User: What chemical problem does this site on CheD, a probable bacterial chemoreceptor glutamine deamidase, pose for a binder?

Advisor: Much of it is loop, mixing greasy side chains with exposed backbone and basic residues. A binder has to cover the nonpolar parts without leaving polar groups short of partners. All structures and binding outcomes here come from computation, not measurement.

User: I start from a 92-residue minibinder.

Target: MAQLICGVGDIVISNRPEDSIKTFALGSCVAVIFYAPELKIAGMAHVALPDSTVNVRKAEQKPGYFADTAISHLIRKLKGMGIKKNGQIWIKLAGGANMLDRNGQFSIGKRNVLAIRKHLWRFKLGAIAEDVGFNYSRTVSVCVNNGKIVITSPGRSPKVL

Starting binder: DNALYIIALISSYFMTIFQETGRPLDYREFLRYGREFYRREFLDDDEDEEEEEEEIREFFDENPEEFRRFYERYRRAVRRYRRRRRRRRRRQ

Each round mutates the parent, the leading design at that point. What does Q19L do?

Advisor: It is predicted to be very damaging. The binder's Q19, in helix 1, lies against target M99 and Y136 and hydrogen-bonds to the backbone of N135 and S137. Leucine cannot make those bonds, which may be why the variant has no reliable placement.

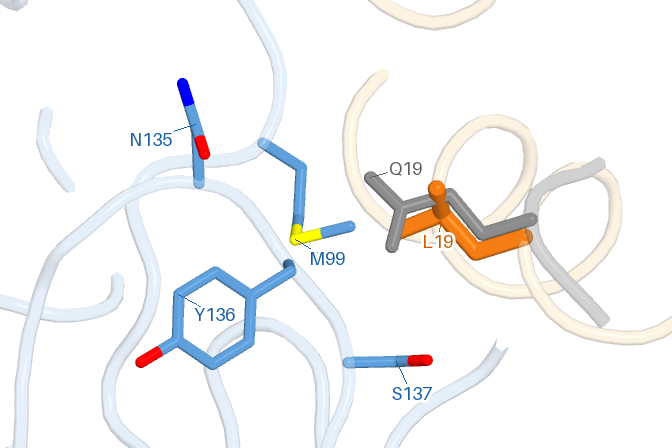
Q19L overlaid on the parent's pose near target M99, N135, Y136 and S137, with the old side chain gray, the new orange and the target blue. Each close-up shows one of several predicted models, with close polar atoms joined by dashes; some don't hold up in repeat predictions, and the text doesn't count them.

User: What about S12I, E41D and Q92N?

Advisor: Together they rank far worse. In helix 1, I12 presses against target S28, M99, L100 and I108, which serine only grazes. In helix 2, the shorter D41 keeps a hydrogen bond to target Y65 but loses the salt bridge to K58. Position 92 stays off the interface. Crowding or the lost bridge could be responsible.

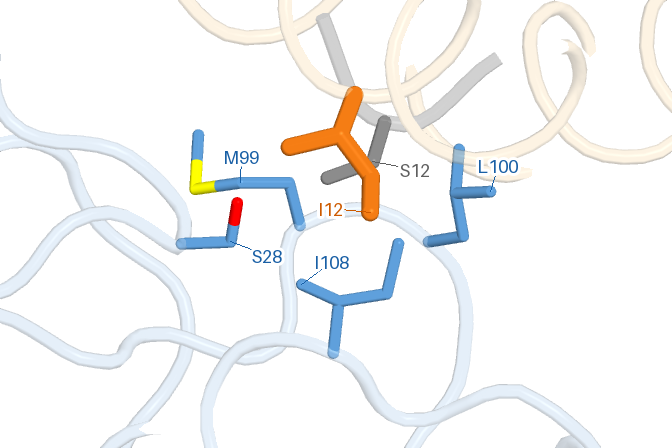
S12I beside target S28, M99, L100 and I108.

User: And L9V, S11D and M15R?

Advisor: This variant underperforms badly in silico, with no trustworthy pose. In the parent's helix 1, L9 meets target L49 and I108, S11 meets L100, and M15 meets M99. Shrinking one side chain and charging two probably suits this greasy surface poorly.

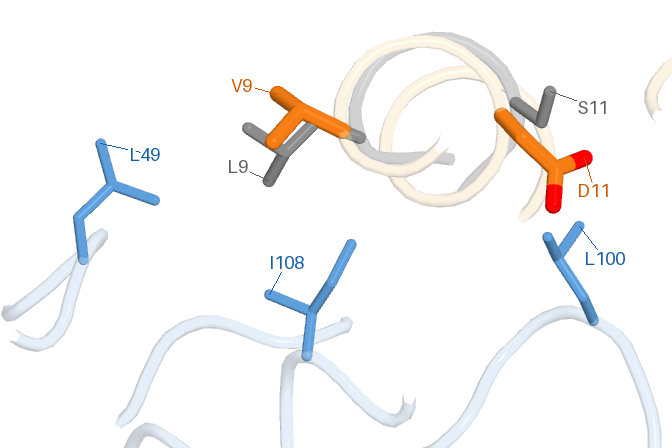
L9V and S11D on the parent's pose, near target L49, L100 and I108.

User: How do L9Y, T16W and E41Q fare?

Advisor: They are predicted to bind much worse. Y9 trades target I108 for A48 and Y65, W16 keeps threonine's contact with target A25 but loses G27, and Q41 replaces the salt bridge to target K58 with a backbone hydrogen bond. Binder Q19 also loses its backbone bonds, suggesting that the large rings displace helix 1.

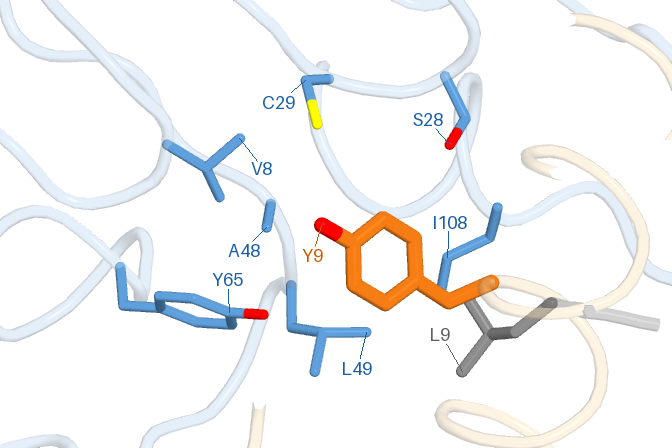
L9Y among target residues including A48, L49, Y65 and I108.

User: What happens with R88D?

Advisor: It is predicted to be tolerated, with no real change in rank. Binder R88, in helix 4, sits near the like-charged target R156, while aspartate finds no lasting partner. Relieving that repulsion apparently matters little, and the starting design remains the parent.

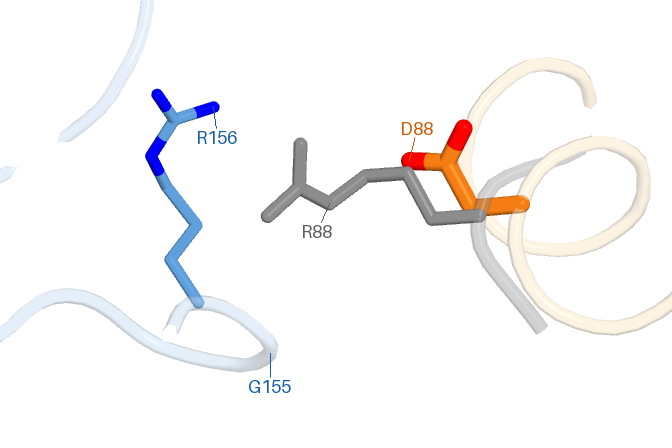
R88D near target G155 and R156.

User: And D44N?

Advisor: It ranks better and becomes the parent. This binder loop residue gives up a salt bridge with target R57 and simply rests against it. The contacts do not explain the gain, though less charge in a very acidic stretch might help.

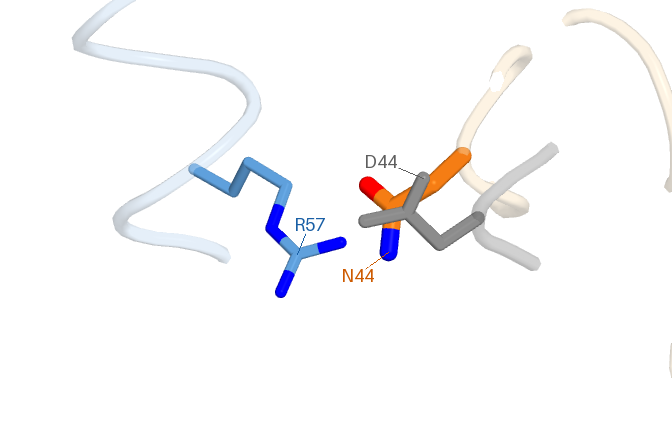
D44N beside target R57.

User: What do Y5Q, T16F and Q19Y do?

Advisor: They are predicted to be severely damaging, and no dependable complex emerges. In the parent's helix 1, Y5 spans target L49, F106, I108 and R111, while T16 sits against A25 and G27. Losing that ring, adding bulk near the target backbone and removing the binder's Q19 amide could each contribute.

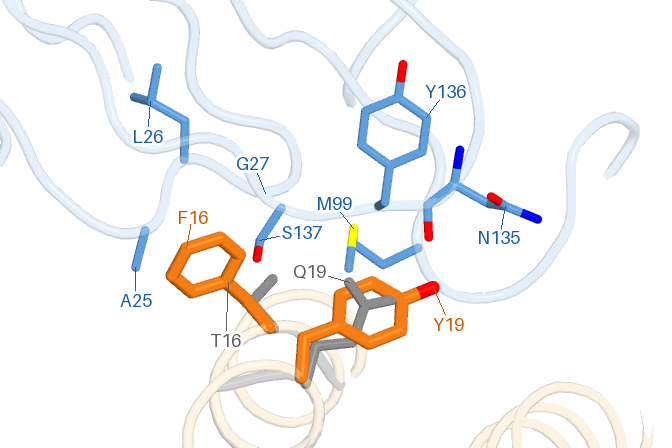
T16F and Q19Y on the parent's pose, near target A25, G27, M99 and N135 to S137.

User: How does A8I compare?

Advisor: It underperforms the parent in silico. Isoleucine in helix 1 adds target I108 to alanine's contact with F106. However, binder Y5 loses both of those partners and binder L9 loses I108, so the branched side chain seems to push its neighbors aside.

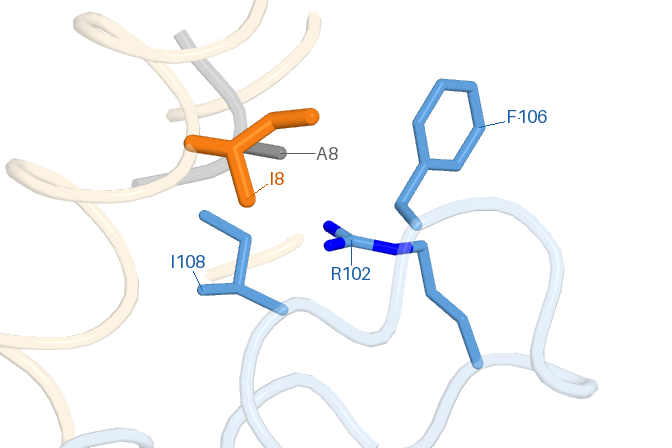
A8I near target R102, F106 and I108.

User: And A8R with R84K and R88I?

Advisor: That set ranks far worse and cannot be placed with confidence. In the parent's helix 4, R84 only brushes target N135 and R88 lies near target R156. A long, charged residue replacing alanine against target F106 is the likeliest culprit, though it is not isolated.

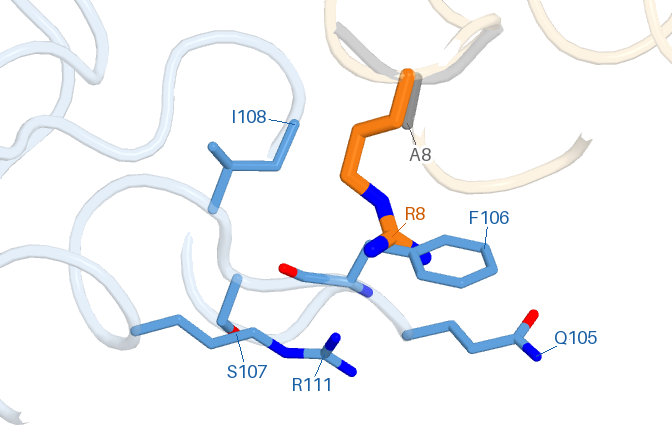
A8R on the parent's pose, near target F106, I108 and R111.

User: What about L43G and E47L?

Advisor: The pair is predicted to be advantageous and is carried forward. Neither loop position holds the target beforehand, and afterward G43 just skims target R57. Elsewhere, binder N2 gains target T53 and V54 and binder Y5 gains P50, while losses include the salt bridge from binder D46 to R57. A more flexible loop may let the binder settle differently.

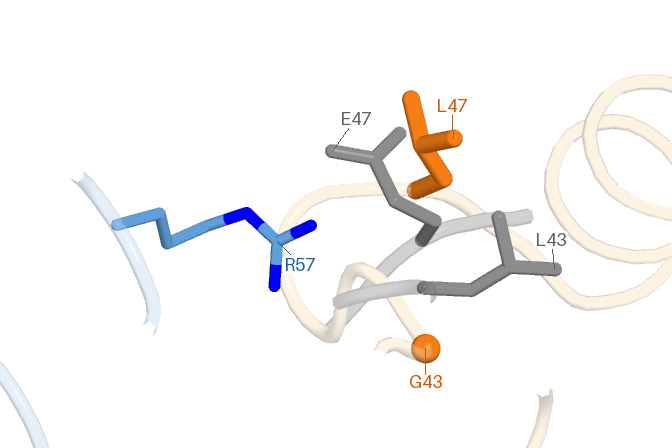
L43G and E47L, with target R57.

User: What comes of D45N and R80E?

Advisor: The rank is essentially unchanged, so the parent stays. Binder loop position 45 loses a faint contact with target Q61. In helix 4, E80 swaps arginine's hydrogen bond to the backbone of target L100 for a salt bridge with R102, perhaps an even trade.

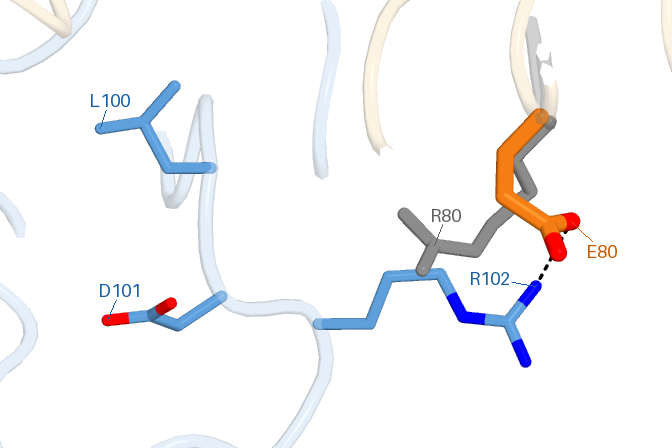
R80E near target L100, D101 and R102.

User: And M15V alone?

Advisor: It is predicted to bind worse. Both side chains touch target M99, so the partners alone do not explain it. Valine is shorter and less suited to a helix, so it may cover this patch less well.

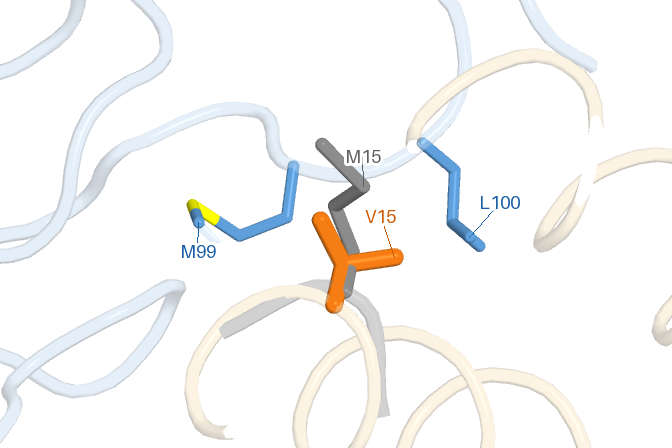
M15V beside target M99 and L100.

User: Does D61E change anything?

Advisor: It is predicted to be neutral and is not kept. This binder position in helix 3 has no persistent target partner with either acid, and the charge is the same.

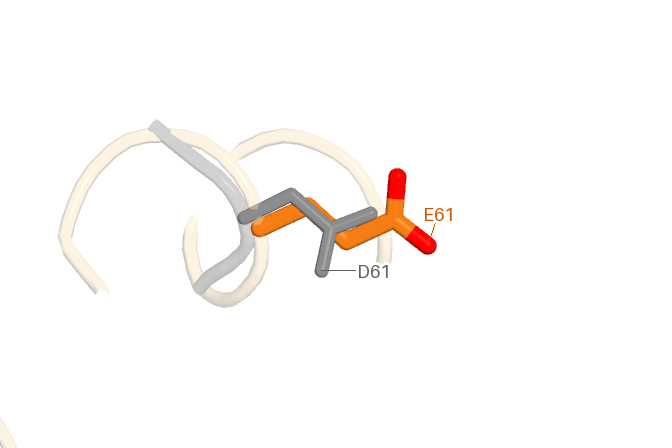
D61E, with no target residue close enough to show.

User: How about E41M and A77D?

Advisor: They underperform heavily in silico. M41 touches target L49 and Y65 but loses glutamate's hydrogen bonds to K58 and Y65. In helix 4, A77 rests on target L100, whereas D77 hardly reaches it. Lost polar bonds and a charge beside a greasy patch are both plausible causes.

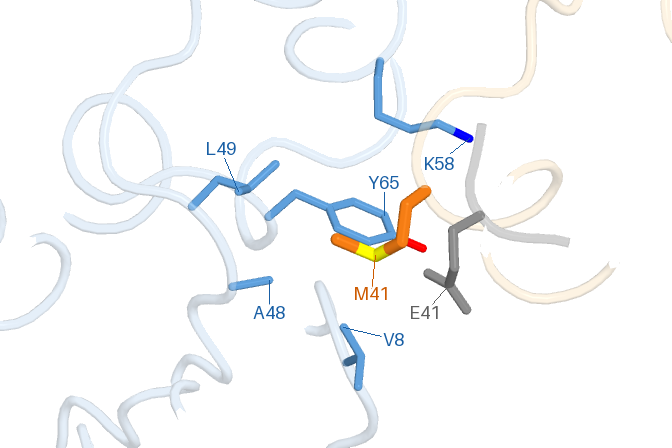
E41M near target L49, K58 and Y65.

User: And Y5R, E20A and R73Y?

Advisor: These rank far worse, with no credible binding pose. The parent's Y5 now covers target L49, P50, V54, F106 and I108 and hydrogen-bonds to R111, where an arginine would bring like charges together. The mutations also remove helix 1's hydrogen bond from E20 to target S137 and helix 4's salt bridge from R73 to target D101, so the cause is uncertain.

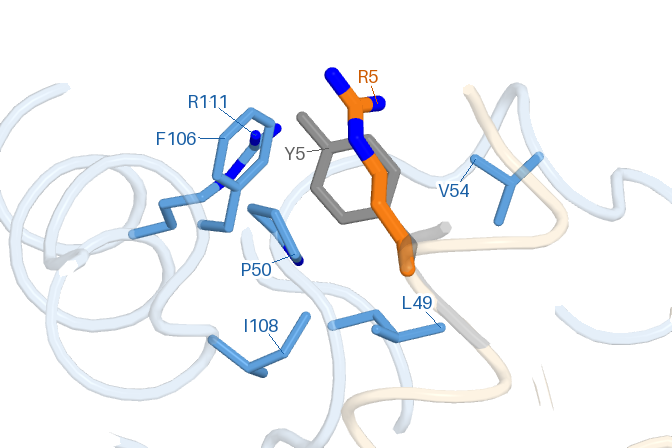
Y5R on the parent's pose, near target L49, P50, V54, F106, I108 and R111.

User: What does R85M do?

Advisor: It ranks level with the parent, which stays. Neither side chain at this helix 4 position engages the target, so its charge seems unimportant.

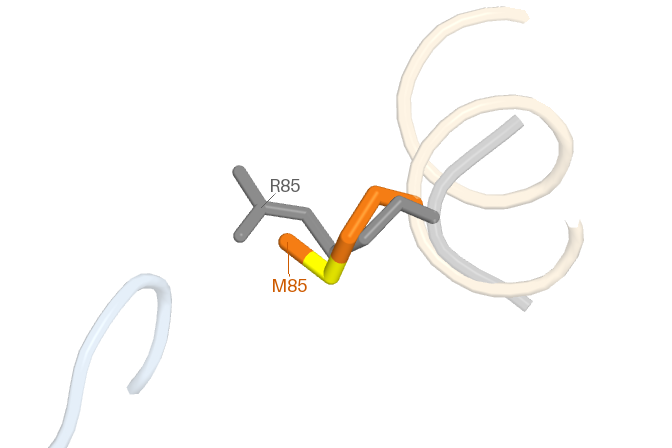
R85M, with no target residue near enough to draw.

User: What about E66D, R73L and Y81W?

Advisor: This helix 4 trio outperforms the parent in silico and replaces it. Position 66 stays clear of the target. L73 gives up arginine's salt bridge to target D101 and hydrogen bond to the F106 backbone, keeping a light touch on L100. W81 lies against target Y136, whereas tyrosine only grazes P154. That aromatic contact may drive the gain, but no variant separates it out.

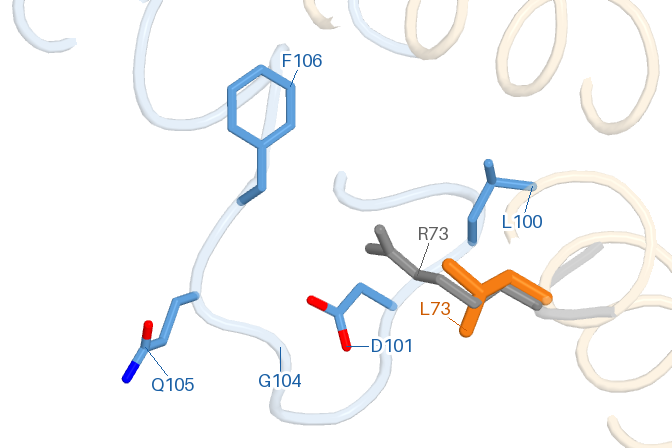
R73L near target L100, D101 and F106.

User: And M15V with F42L and R80L?

Advisor: They are predicted to bind far worse. V15 keeps target M99 but loses L100. In helix 2, F42 contacts target N55, K58 and Y65 and makes a backbone hydrogen bond to R57, while leucine retains only Y65. L80 loses arginine's contact with target R102. M15V is already unfavorable alone, and losing the ring probably adds to the cost.

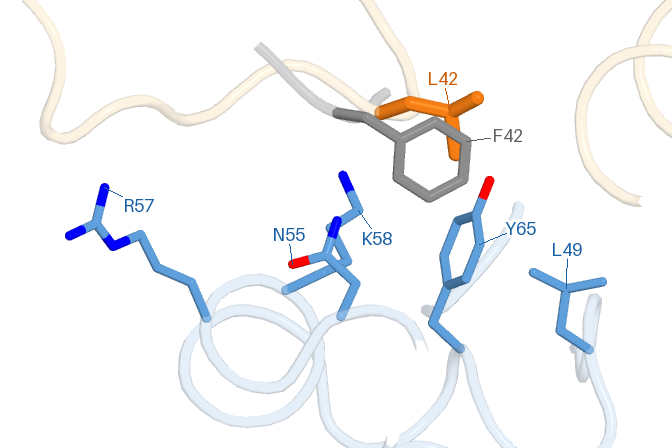
F42L near target L49, N55, R57, K58 and Y65.

User: Which design leads overall?

Advisor: The one carrying L43G, D44N, E47L, E66D, R73L and Y81W. It ranks far better than the start, and its interface is predicted with confidence.

Final binder: DNALYIIALISSYFMTIFQETGRPLDYREFLRYGREFYRREFGNDDLDEEEEEEEIREFFDENPEDFRRFYELYRRAVRRWRRRRRRRRRRQ

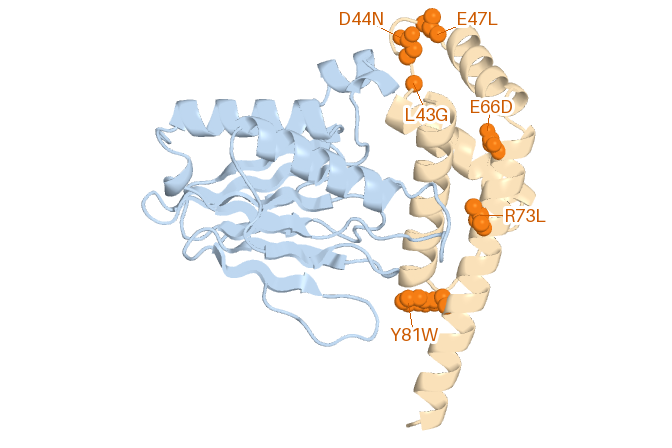
The final complex, with the target pale blue, the binder pale orange and the mutated side chains as orange spheres.

User: So what does this target want from a binder?

Advisor: The predictions favor keeping helix 1 as the core of the interface. Single mutations support a small residue at binder position 8 against target F106, methionine over valine at 15 against target M99, and glutamine at 19 to bond with the backbone of target N135 and S137. Combined mutations suggest, less firmly, keeping the binder's aromatic Y5 and aliphatic L9 around target L49, compact S12 and T16, and E20 for target S137.

Around that core, they favor binder E41 and F42 by target K58 and Y65, a less acidic loop with G43 and N44 by target R57, a small nonpolar A77 on target L100, and possibly W81 against target Y136.

They disfavor added bulk along helix 1's contact face, charges against the greasy patches and the loss of the binder's Q19 amide. Salt bridges need judging individually, since each improving round gives one up.